A nanobody against the chemotaxis methylesterase from Burkholderiales

The starting design is a 112-residue nanobody that sits against loops and helices of its target, the chemotaxis response regulator protein-glutamate methylesterase from Burkholderiales, possibly a single domain of it. All structures and binding outcomes here are computed predictions, and none comes from an assay.

Target sequence: MGFRAYIVEDSVTIRDNLKEALKELADVEALGEADTEQEGKDWLLSHAEQWDIAIVDLFLREGSGLNVLEACRRRRPQQKMVVLSNHATREIRWRCAQLGADAVFDKSTEIDALMTWCRREQQRRATAGGVTEPGGAGARSGLH

Starting design: EVQLVESGGGLVQAGGSLRLSCVASGITYNLEFMAWYRQPPGNERDWVATIFGDDTKYADSVKGRFTVSRDNAKNTLYLQMNSLEPEDTATYYCWDPLRNIWGQGTLVTVSS

Co-folded model of the target and the binder:
Amino acid sequence: MGFRAYIVEDSVTIRDNLKEALKELADVEALGEADTEQEGKDWLLSHAEQWDIAIVDLFLREGSGLNVLEACRRRRPQQKMVVLSNHATREIRWRCAQLGADAVFDKSTEIDALMTWCRREQQRRATAGGVTEPGGAGARSGLH
Amino acid sequence: EVQLVESGGGLVQAGGSLRLSCVASGITYNLEFMAWYRQPPGNERDWVATIFGDDTKYADSVKGRFTVSRDNAKNTLYLQMNSLEPEDTATYYCWDPLRNIWGQGTLVTVSS
């Protein structure tokens, strides 16, 4: 089952492009979006059993994505908080980490890295949830 | 200890202008991510404007009338308020989201 995402981002263009990329490149379904801090906090906290990843912009029409991070700091281990920002400076990354972000990506240069991160996280969850088994030592891979 | 102190509030007639200042004291730092909020008498605090890097955003009610800016050499955030209306009457606060620090506020009263 693919990841379910919620997007806190006030640009319609960025949201639409991000939803398309998440679906096509990372097998991530967007459950919805918010364009303010309060809207984002309300949804994420009231739907805690329904989302796997929250993708949060710090620069919102109202409020700050930093407060969304802080509000969701205590969450289930499988719930990931990721920041996507135009201003992913060293200070910003450090502060996001302090507030419990699992990763921070620059919107202009790191969209592909976000998609790779999402695929890696899905793979980690699938591996952790399934016991490695069976014992097929004869699997053929890497013939090349 | 880092503190934010607003100033420049006062009584002004409708149509007038004021410039608010928010001075960061204690530790010198760049004001890269800052916001202005206001609290009208008897009401909740409302967002006014945010500056982040070179980008700015404004509430619809103030767009075109208010301008946020900063002078990092002076550790000061500004709010230029033009064409003031009685509905702009409020205590104005600056906010540093990165450090989650609020100023104490400065009162603006716009009379008709």
């Amino acid at each position: 089952m693919g990841f379910r995402a919620y997007i806190v981002e006030d640009s319609v263009t960025i949201r639409d492009n991000l939803k398309e990329a998440l679906k096509e490149l990372a097998d991530v379904e967007a459950l919805g979006e918010a364009d303010t801090e309060q809207e984002g906090k309300d949804w994420l906290l009231s739907h805690a059993e329904q989302w796997d990843i929250a993708i949060v912009d710090l620069f919102l029409r109202e409020g700050s994505g930093l407060n969304v991070l802080e509000a969701c700091r205590r969450r289930r281990p499988q719930q990931k908080m990721v920041v996507l920002s135009n201003h992913a400076t060293r200070e910003i990354r450090w502060r996001c980490a302090q507030l419990g972000a699992d990763a921070v990506f620059d919107k202009s240069t790191e969209i592909d890295a976000l998609m790779t991160w999402c695929r890696r996280e899905q793979q980690r969850r699938a591996t952790a949830g399934g016991v490695t088994e069976p014992g097929g030592a004869g699997a053929r891979s890497g013939l090349h | 200890e880092v503190q934010l102190v607003e100033s420049g509030g006062g009584l002004v007639q409708a149509g007038g202008s004021l410039r608010l200042s928010c001075v960061a004291s204690g530790i010198t730092y760049n004001l890269e991510f800052m916001a202005w909020y206001r609290q009208p008498p008897g009401n909740e605090r409302d967002w006014v404007a945010t500056i982040f890097g070179d980008d700015t955003k404004y509430a619809d009610s103030v767009k075109g009338r208010f301008t946020v800016s900063r002078d990092n050499a002076k550790n000061t955030l500004y709010l230029q308020m033009n064409s003031l209306e009685p509905e702009d009457t409020a205590t104005y606060y600056c906010w540093d989201p990165l450090r989650n620090i609020w100023g104490q506020g400065t009162l603006v009263t716009v009379s008709s």

Numbering runs sequentially along each chain, without an antibody scheme. The binder's CDR2 gathers around the target's F59, with T50, F52, D55 and K57 all against it, and K57 forms a salt bridge to the target's D10. From CDR1, F33 rests on the target's L58 and L66. In CDR3, W95 lies against the target's S64 and N67, L98 meets its L66, I92 and R95, and R99 pairs with its E91. Framework residues Y37, W47 and D60 engage the target loop from R61 to G63.

The first step, F52M with L98E, is annotated as strongly affinity-reducing in the prediction. F52 had lain against the target's F59, H87 and I92, and the variant cannot be placed reliably. A charge among L98's largely nonpolar neighbors is a plausible cause.

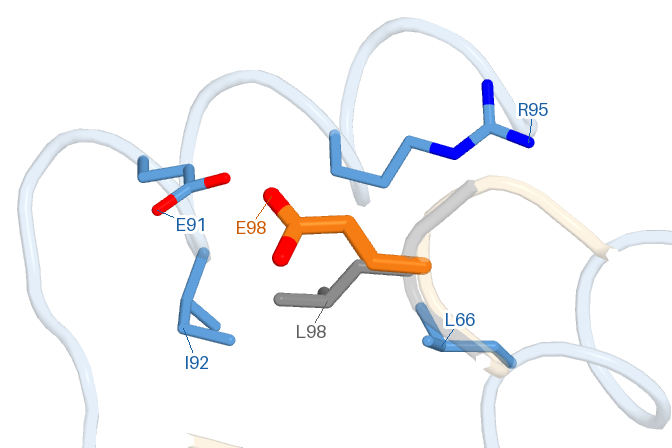
L98E overlaid on the earlier pose near target L66, E91, I92 and R95, with the old side chain gray, the new one orange and the target blue. Only one of the repeated predictions is pictured each time, with dashes for its possible hydrogen bonds; the text goes by what most predictions agree on, which may be fewer bonds.

When it comes to P97K with L98W, predicted binding gets much worse. P97 only grazed the target's S64 and L66, but proline also constrains the loop. Losing that constraint, or fitting a bulky indole into leucine's place, could unsettle CDR3.

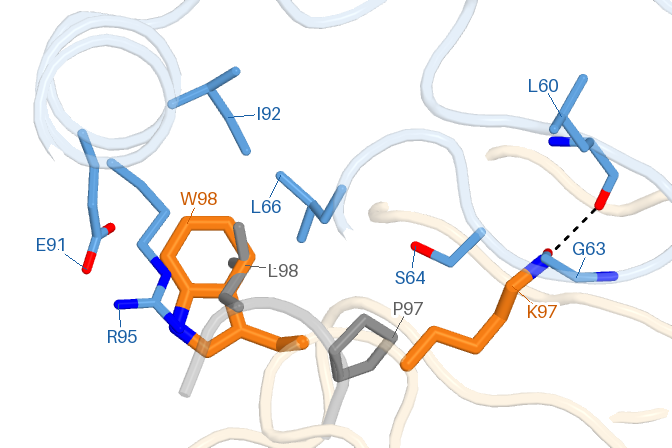
L98W and P97K near target S64, L66, I92 and R95.

F33L with L98I is a large predicted loss for binding. Both original side chains touched the target's L66. The replacements stay hydrophobic, yet no dependable binding position emerges, which suggests that shape matters at one or both sites.

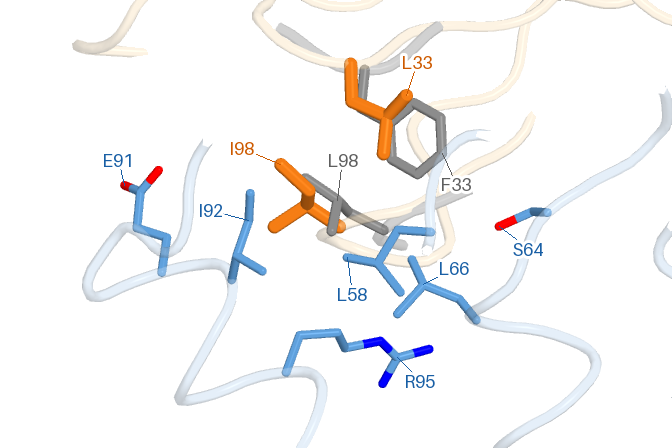
L98I and F33L near target L58, L66 and I92.

When you put F52S, D54Y and N100D into the binder, modelled affinity falls sharply. D54 and N100 were at the fringe, near the target's H87 and E70 respectively. Serine cannot cover the surface that F52 did, making it the likeliest suspect.

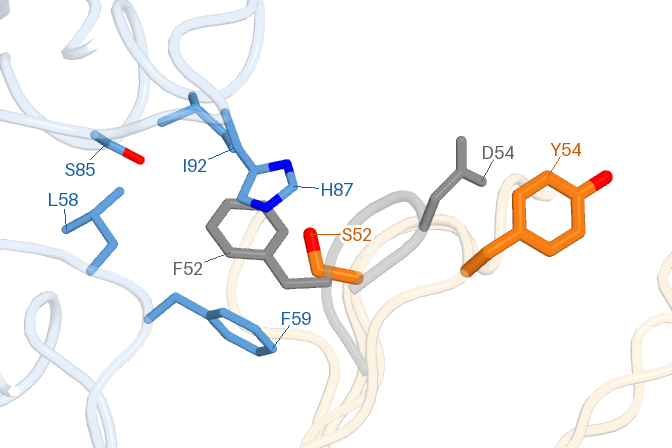
F52S and D54Y near target F59, H87 and I92.

The D55Q and L98D variant is predicted to bind far worse. D55 had rested against the target's F59. At 98, a short, charged aspartate would offer little to the target's L66 and I92, though its effect cannot be separated from the glutamine's.

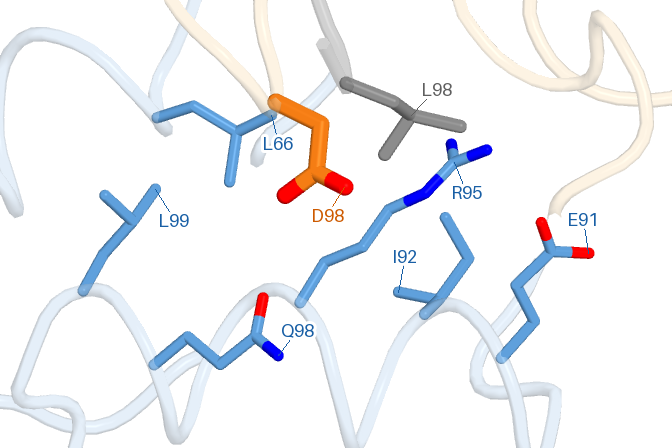
L98D near target L66, E91, I92 and R95.

With F52Q, K57Y and R99V, computed affinity falls, though less steeply than in the earlier steps. These mutations remove the ring on the target's F59 and the charges that paired with its D10 and E91. The new placement is uncertain, and the contacts do not explain the milder drop.

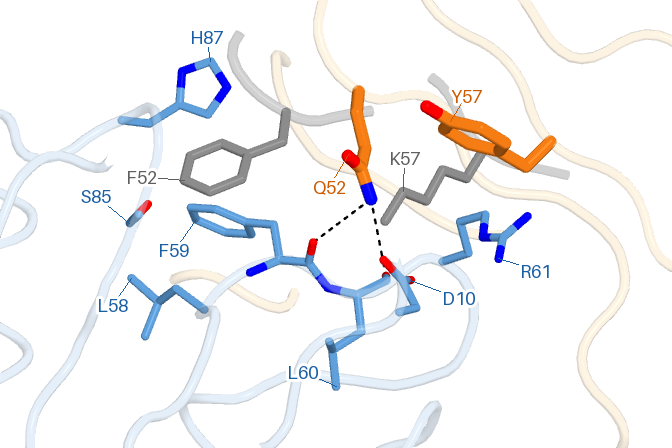
F52Q and K57Y near target D10, F59 and H87.

The predicted annotation for K57S with L98V is strongly affinity-reducing. K57 had both paired with the target's D10 and hydrogen-bonded to its F59 backbone. Serine probably reaches neither, and valine likewise has less reach than leucine toward the target's L66 and I92.

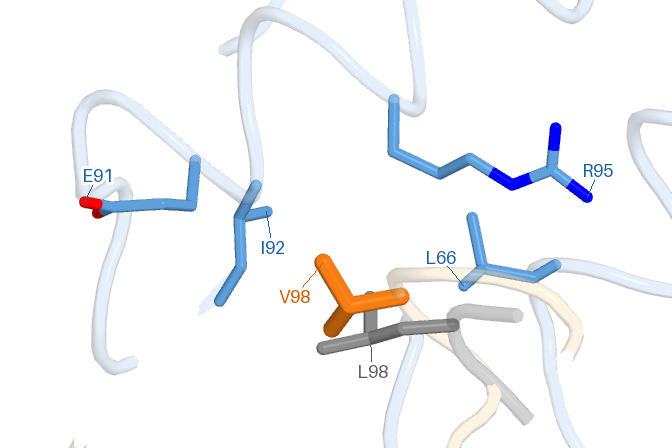
L98V near target L66, I92 and R95.

For F52W with T56G, modelled binding gets much worse. T56 only skimmed the target's F59, while F52 lay firmly against it. Tryptophan may be too large between that ring and the target's H87, or glycine may loosen CDR2.

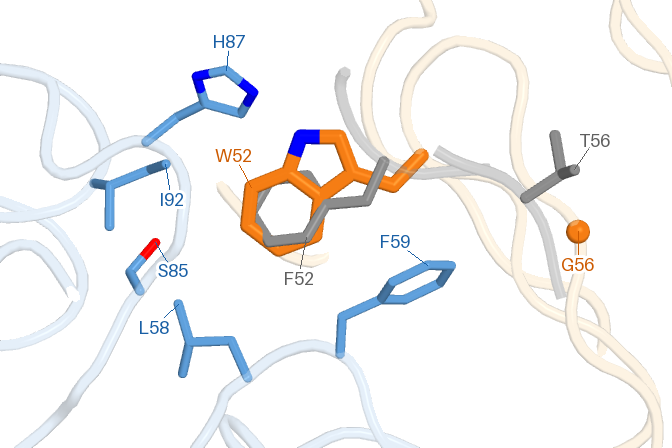
F52W and T56G near target F59, H87 and I92.

F33H, F52I and R99I together are a heavy predicted loss. They replace the phenyl rings on the target's L58 and F59 and remove the salt bridge to its E91. With the variant's position unresolved, no single cause stands out.

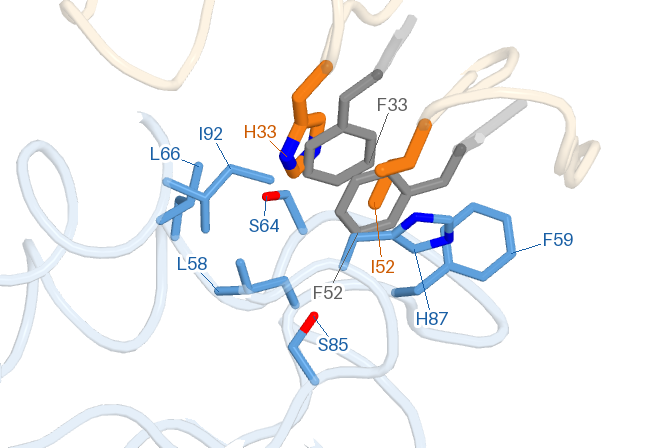
F52I and F33H near target L58, F59, L66 and H87.

Put D55E, K57R and P97D into the binder and expected affinity falls steeply. The first two keep their charges, but longer side chains may fit poorly around the target's F59 and D10. Replacing the proline near the target's L66 with an acid could equally be responsible.

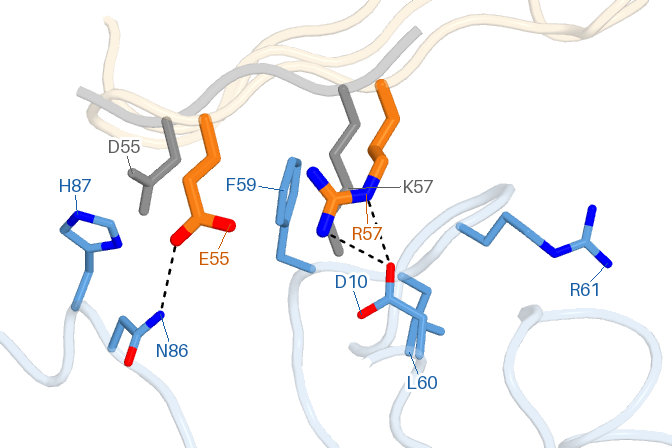
K57R and D55E near target D10, F59 and H87.

The F52Y and L98Q variant binds far worse in the prediction. Each mutation adds a polar group to a side chain that touched the target's I92. Burying such groups without hydrogen-bond partners is costly, though the model is too uncertain to show whether that happens here.

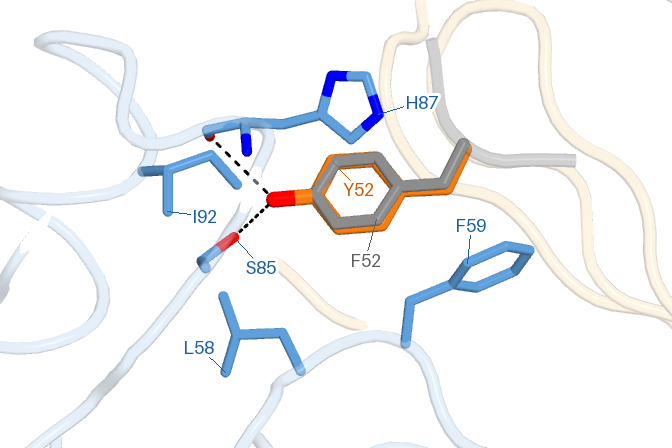
F52Y near target F59, H87 and I92.

With F52M and L98M, predicted affinity rises, and this variant becomes the best design so far. M52 keeps the contacts with the target's F59, H87 and I92, adds L58, and makes a backbone hydrogen bond to H87. M98 retains leucine's contacts, including the backbone hydrogen bond to the target's R95, and extends to E91, while the binder's R99 loses its salt bridge there.

This variant differs from the first step's only at 98, so methionine is clearly preferred to glutamate there. A flexible, nonpolar chain probably suits the site better than an acid beside the target's own E91. Both methionines are carried forward.

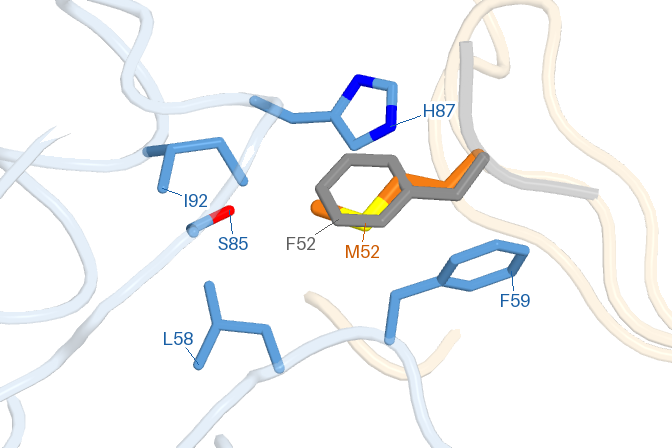
F52M near target L58, F59, H87 and I92.

On that background, D55Y, P97R and R99S are annotated as strongly affinity-reducing in the model. D55 now hydrogen-bonds to the target's H87, an arrangement tyrosine is unlikely to preserve. P97 and R99 touched the target only lightly, though losing the proline could reshape CDR3.

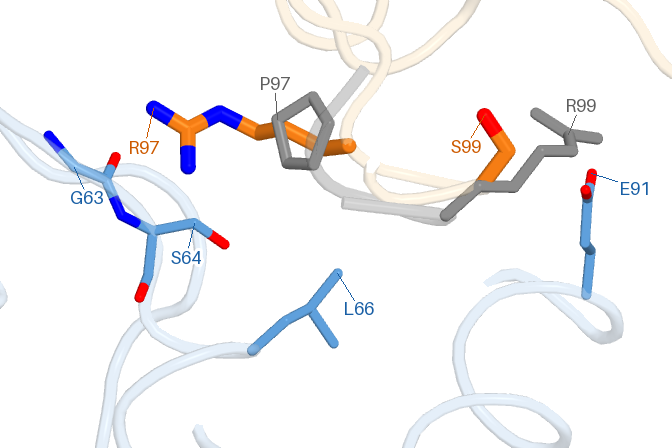
P97R and R99S overlaid on the earlier pose near target S64, L66 and E91.

When it comes to T50Y, D55L and T56R, predicted binding gets far worse. All three put larger side chains around the target's F59, and leucine cannot make D55's hydrogen bond to the target's H87. Crowding or the missing bond may explain why no clear placement is found.

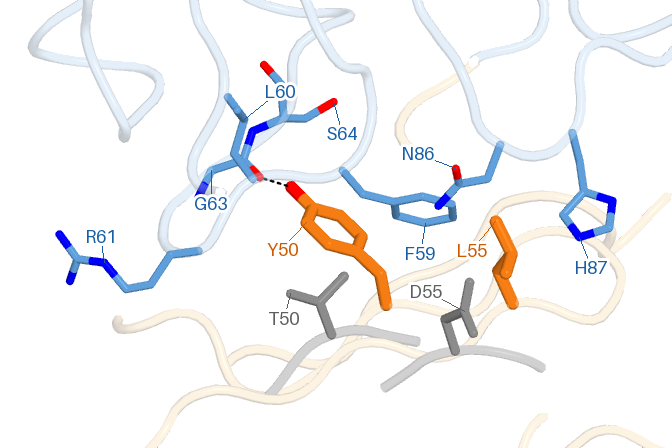
T50Y and D55L near target F59, R61 and H87.

F33Y, M52F and N100D together are a predicted gain for binding, and give the new best design so far. F33 had made only packing contacts, with the target's L58, S64 and L66. Y33 still lies against the last two and adds hydrogen bonds to S64 and the L58 backbone. The restored F52 gives up the target's L58 but keeps F59, I92 and the backbone bond to H87, and R99's salt bridge to the target's E91 returns.

D100 brings a negative charge close to the target's E70, which looks unfavorable. The tyrosine's hydrogen bonds are an appealing explanation for the gain, but no variant isolates them. All three mutations are carried forward, along with M98.

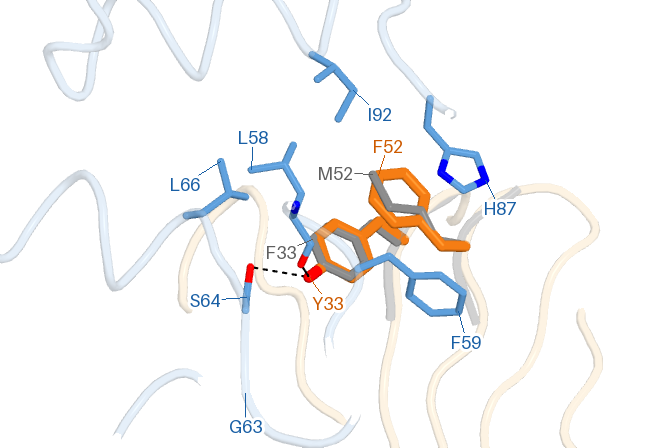
M52F and F33Y near target L58, F59, S64, L66 and H87.

When you introduce Y33H, G53N and K57P, computed affinity falls sharply. Histidine is probably too short for Y33's hydrogen bonds, and proline removes the charge that paired with the target's D10. G53 hardly met the target's H87, but the loop may need glycine's flexibility.

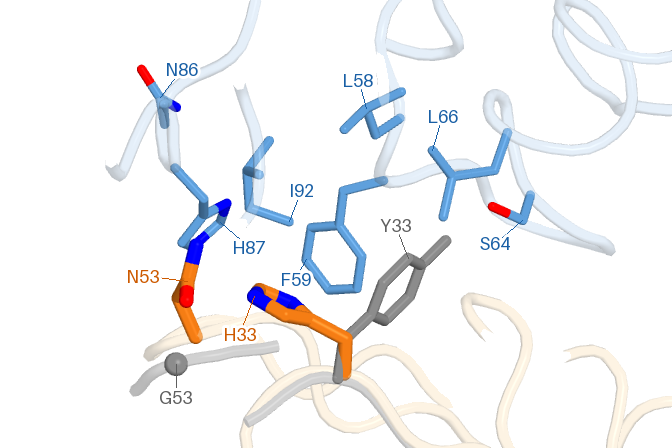
Y33H and G53N overlaid on the earlier pose near target L58, S64, L66 and H87.

The Y33Q, G53P and W95A variant is expected to bind much worse. It removes the aromatic rings that lay along the target's G63, S64 and L66, and forces proline into CDR2. Any of these could account for the lack of a well-defined complex.

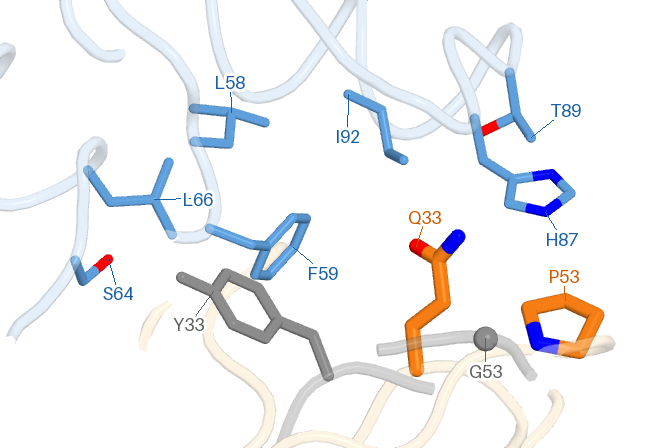
Y33Q and G53P near target L58, S64, L66 and H87.

The best design overall is the one from the F33Y, M52F and N100D step. It differs from the start by F33Y, L98M and N100D, has a confidently modelled interface, and is predicted to bind far better.

Final design: EVQLVESGGGLVQAGGSLRLSCVASGITYNLEYMAWYRQPPGNERDWVATIFGDDTKYADSVKGRFTVSRDNAKNTLYLQMNSLEPEDTATYYCWDPMRDIWGQGTLVTVSS

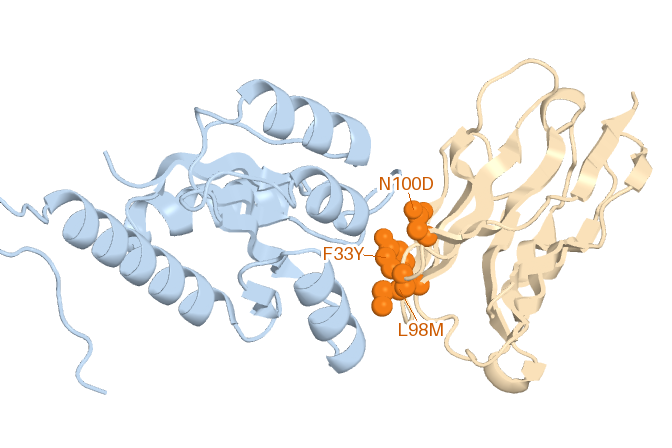
The final complex, with the target pale blue, the binder pale orange and side chains that differ from the start as orange spheres.

The predictions favor a binder that covers the target's hydrophobic surface closely and hydrogen-bonds around its edges. Position 52 suits phenylalanine or methionine against the target's F59, H87 and I92. Position 98 suits methionine or leucine against the target's L66, I92 and R95. At 33, the best design has tyrosine, which combines packing with hydrogen bonds to the target's L58 backbone and S64.

The models also favor keeping the binder's K57 for the target's D10, D55 for its H87, R99 for its E91, a small T50 beside its F59, and Y37, W47 and W95 along its R61 to S64 loop. D100 is tolerated but not shown to help. The predictions argue against charged, polar, beta-branched or very bulky side chains at 52 and 98, extra bulk around the target's F59, and replacing the binder's G53 or P97. Because every step combines mutations, most of these cautions are inferences, with the firmest being to avoid glutamate at 98.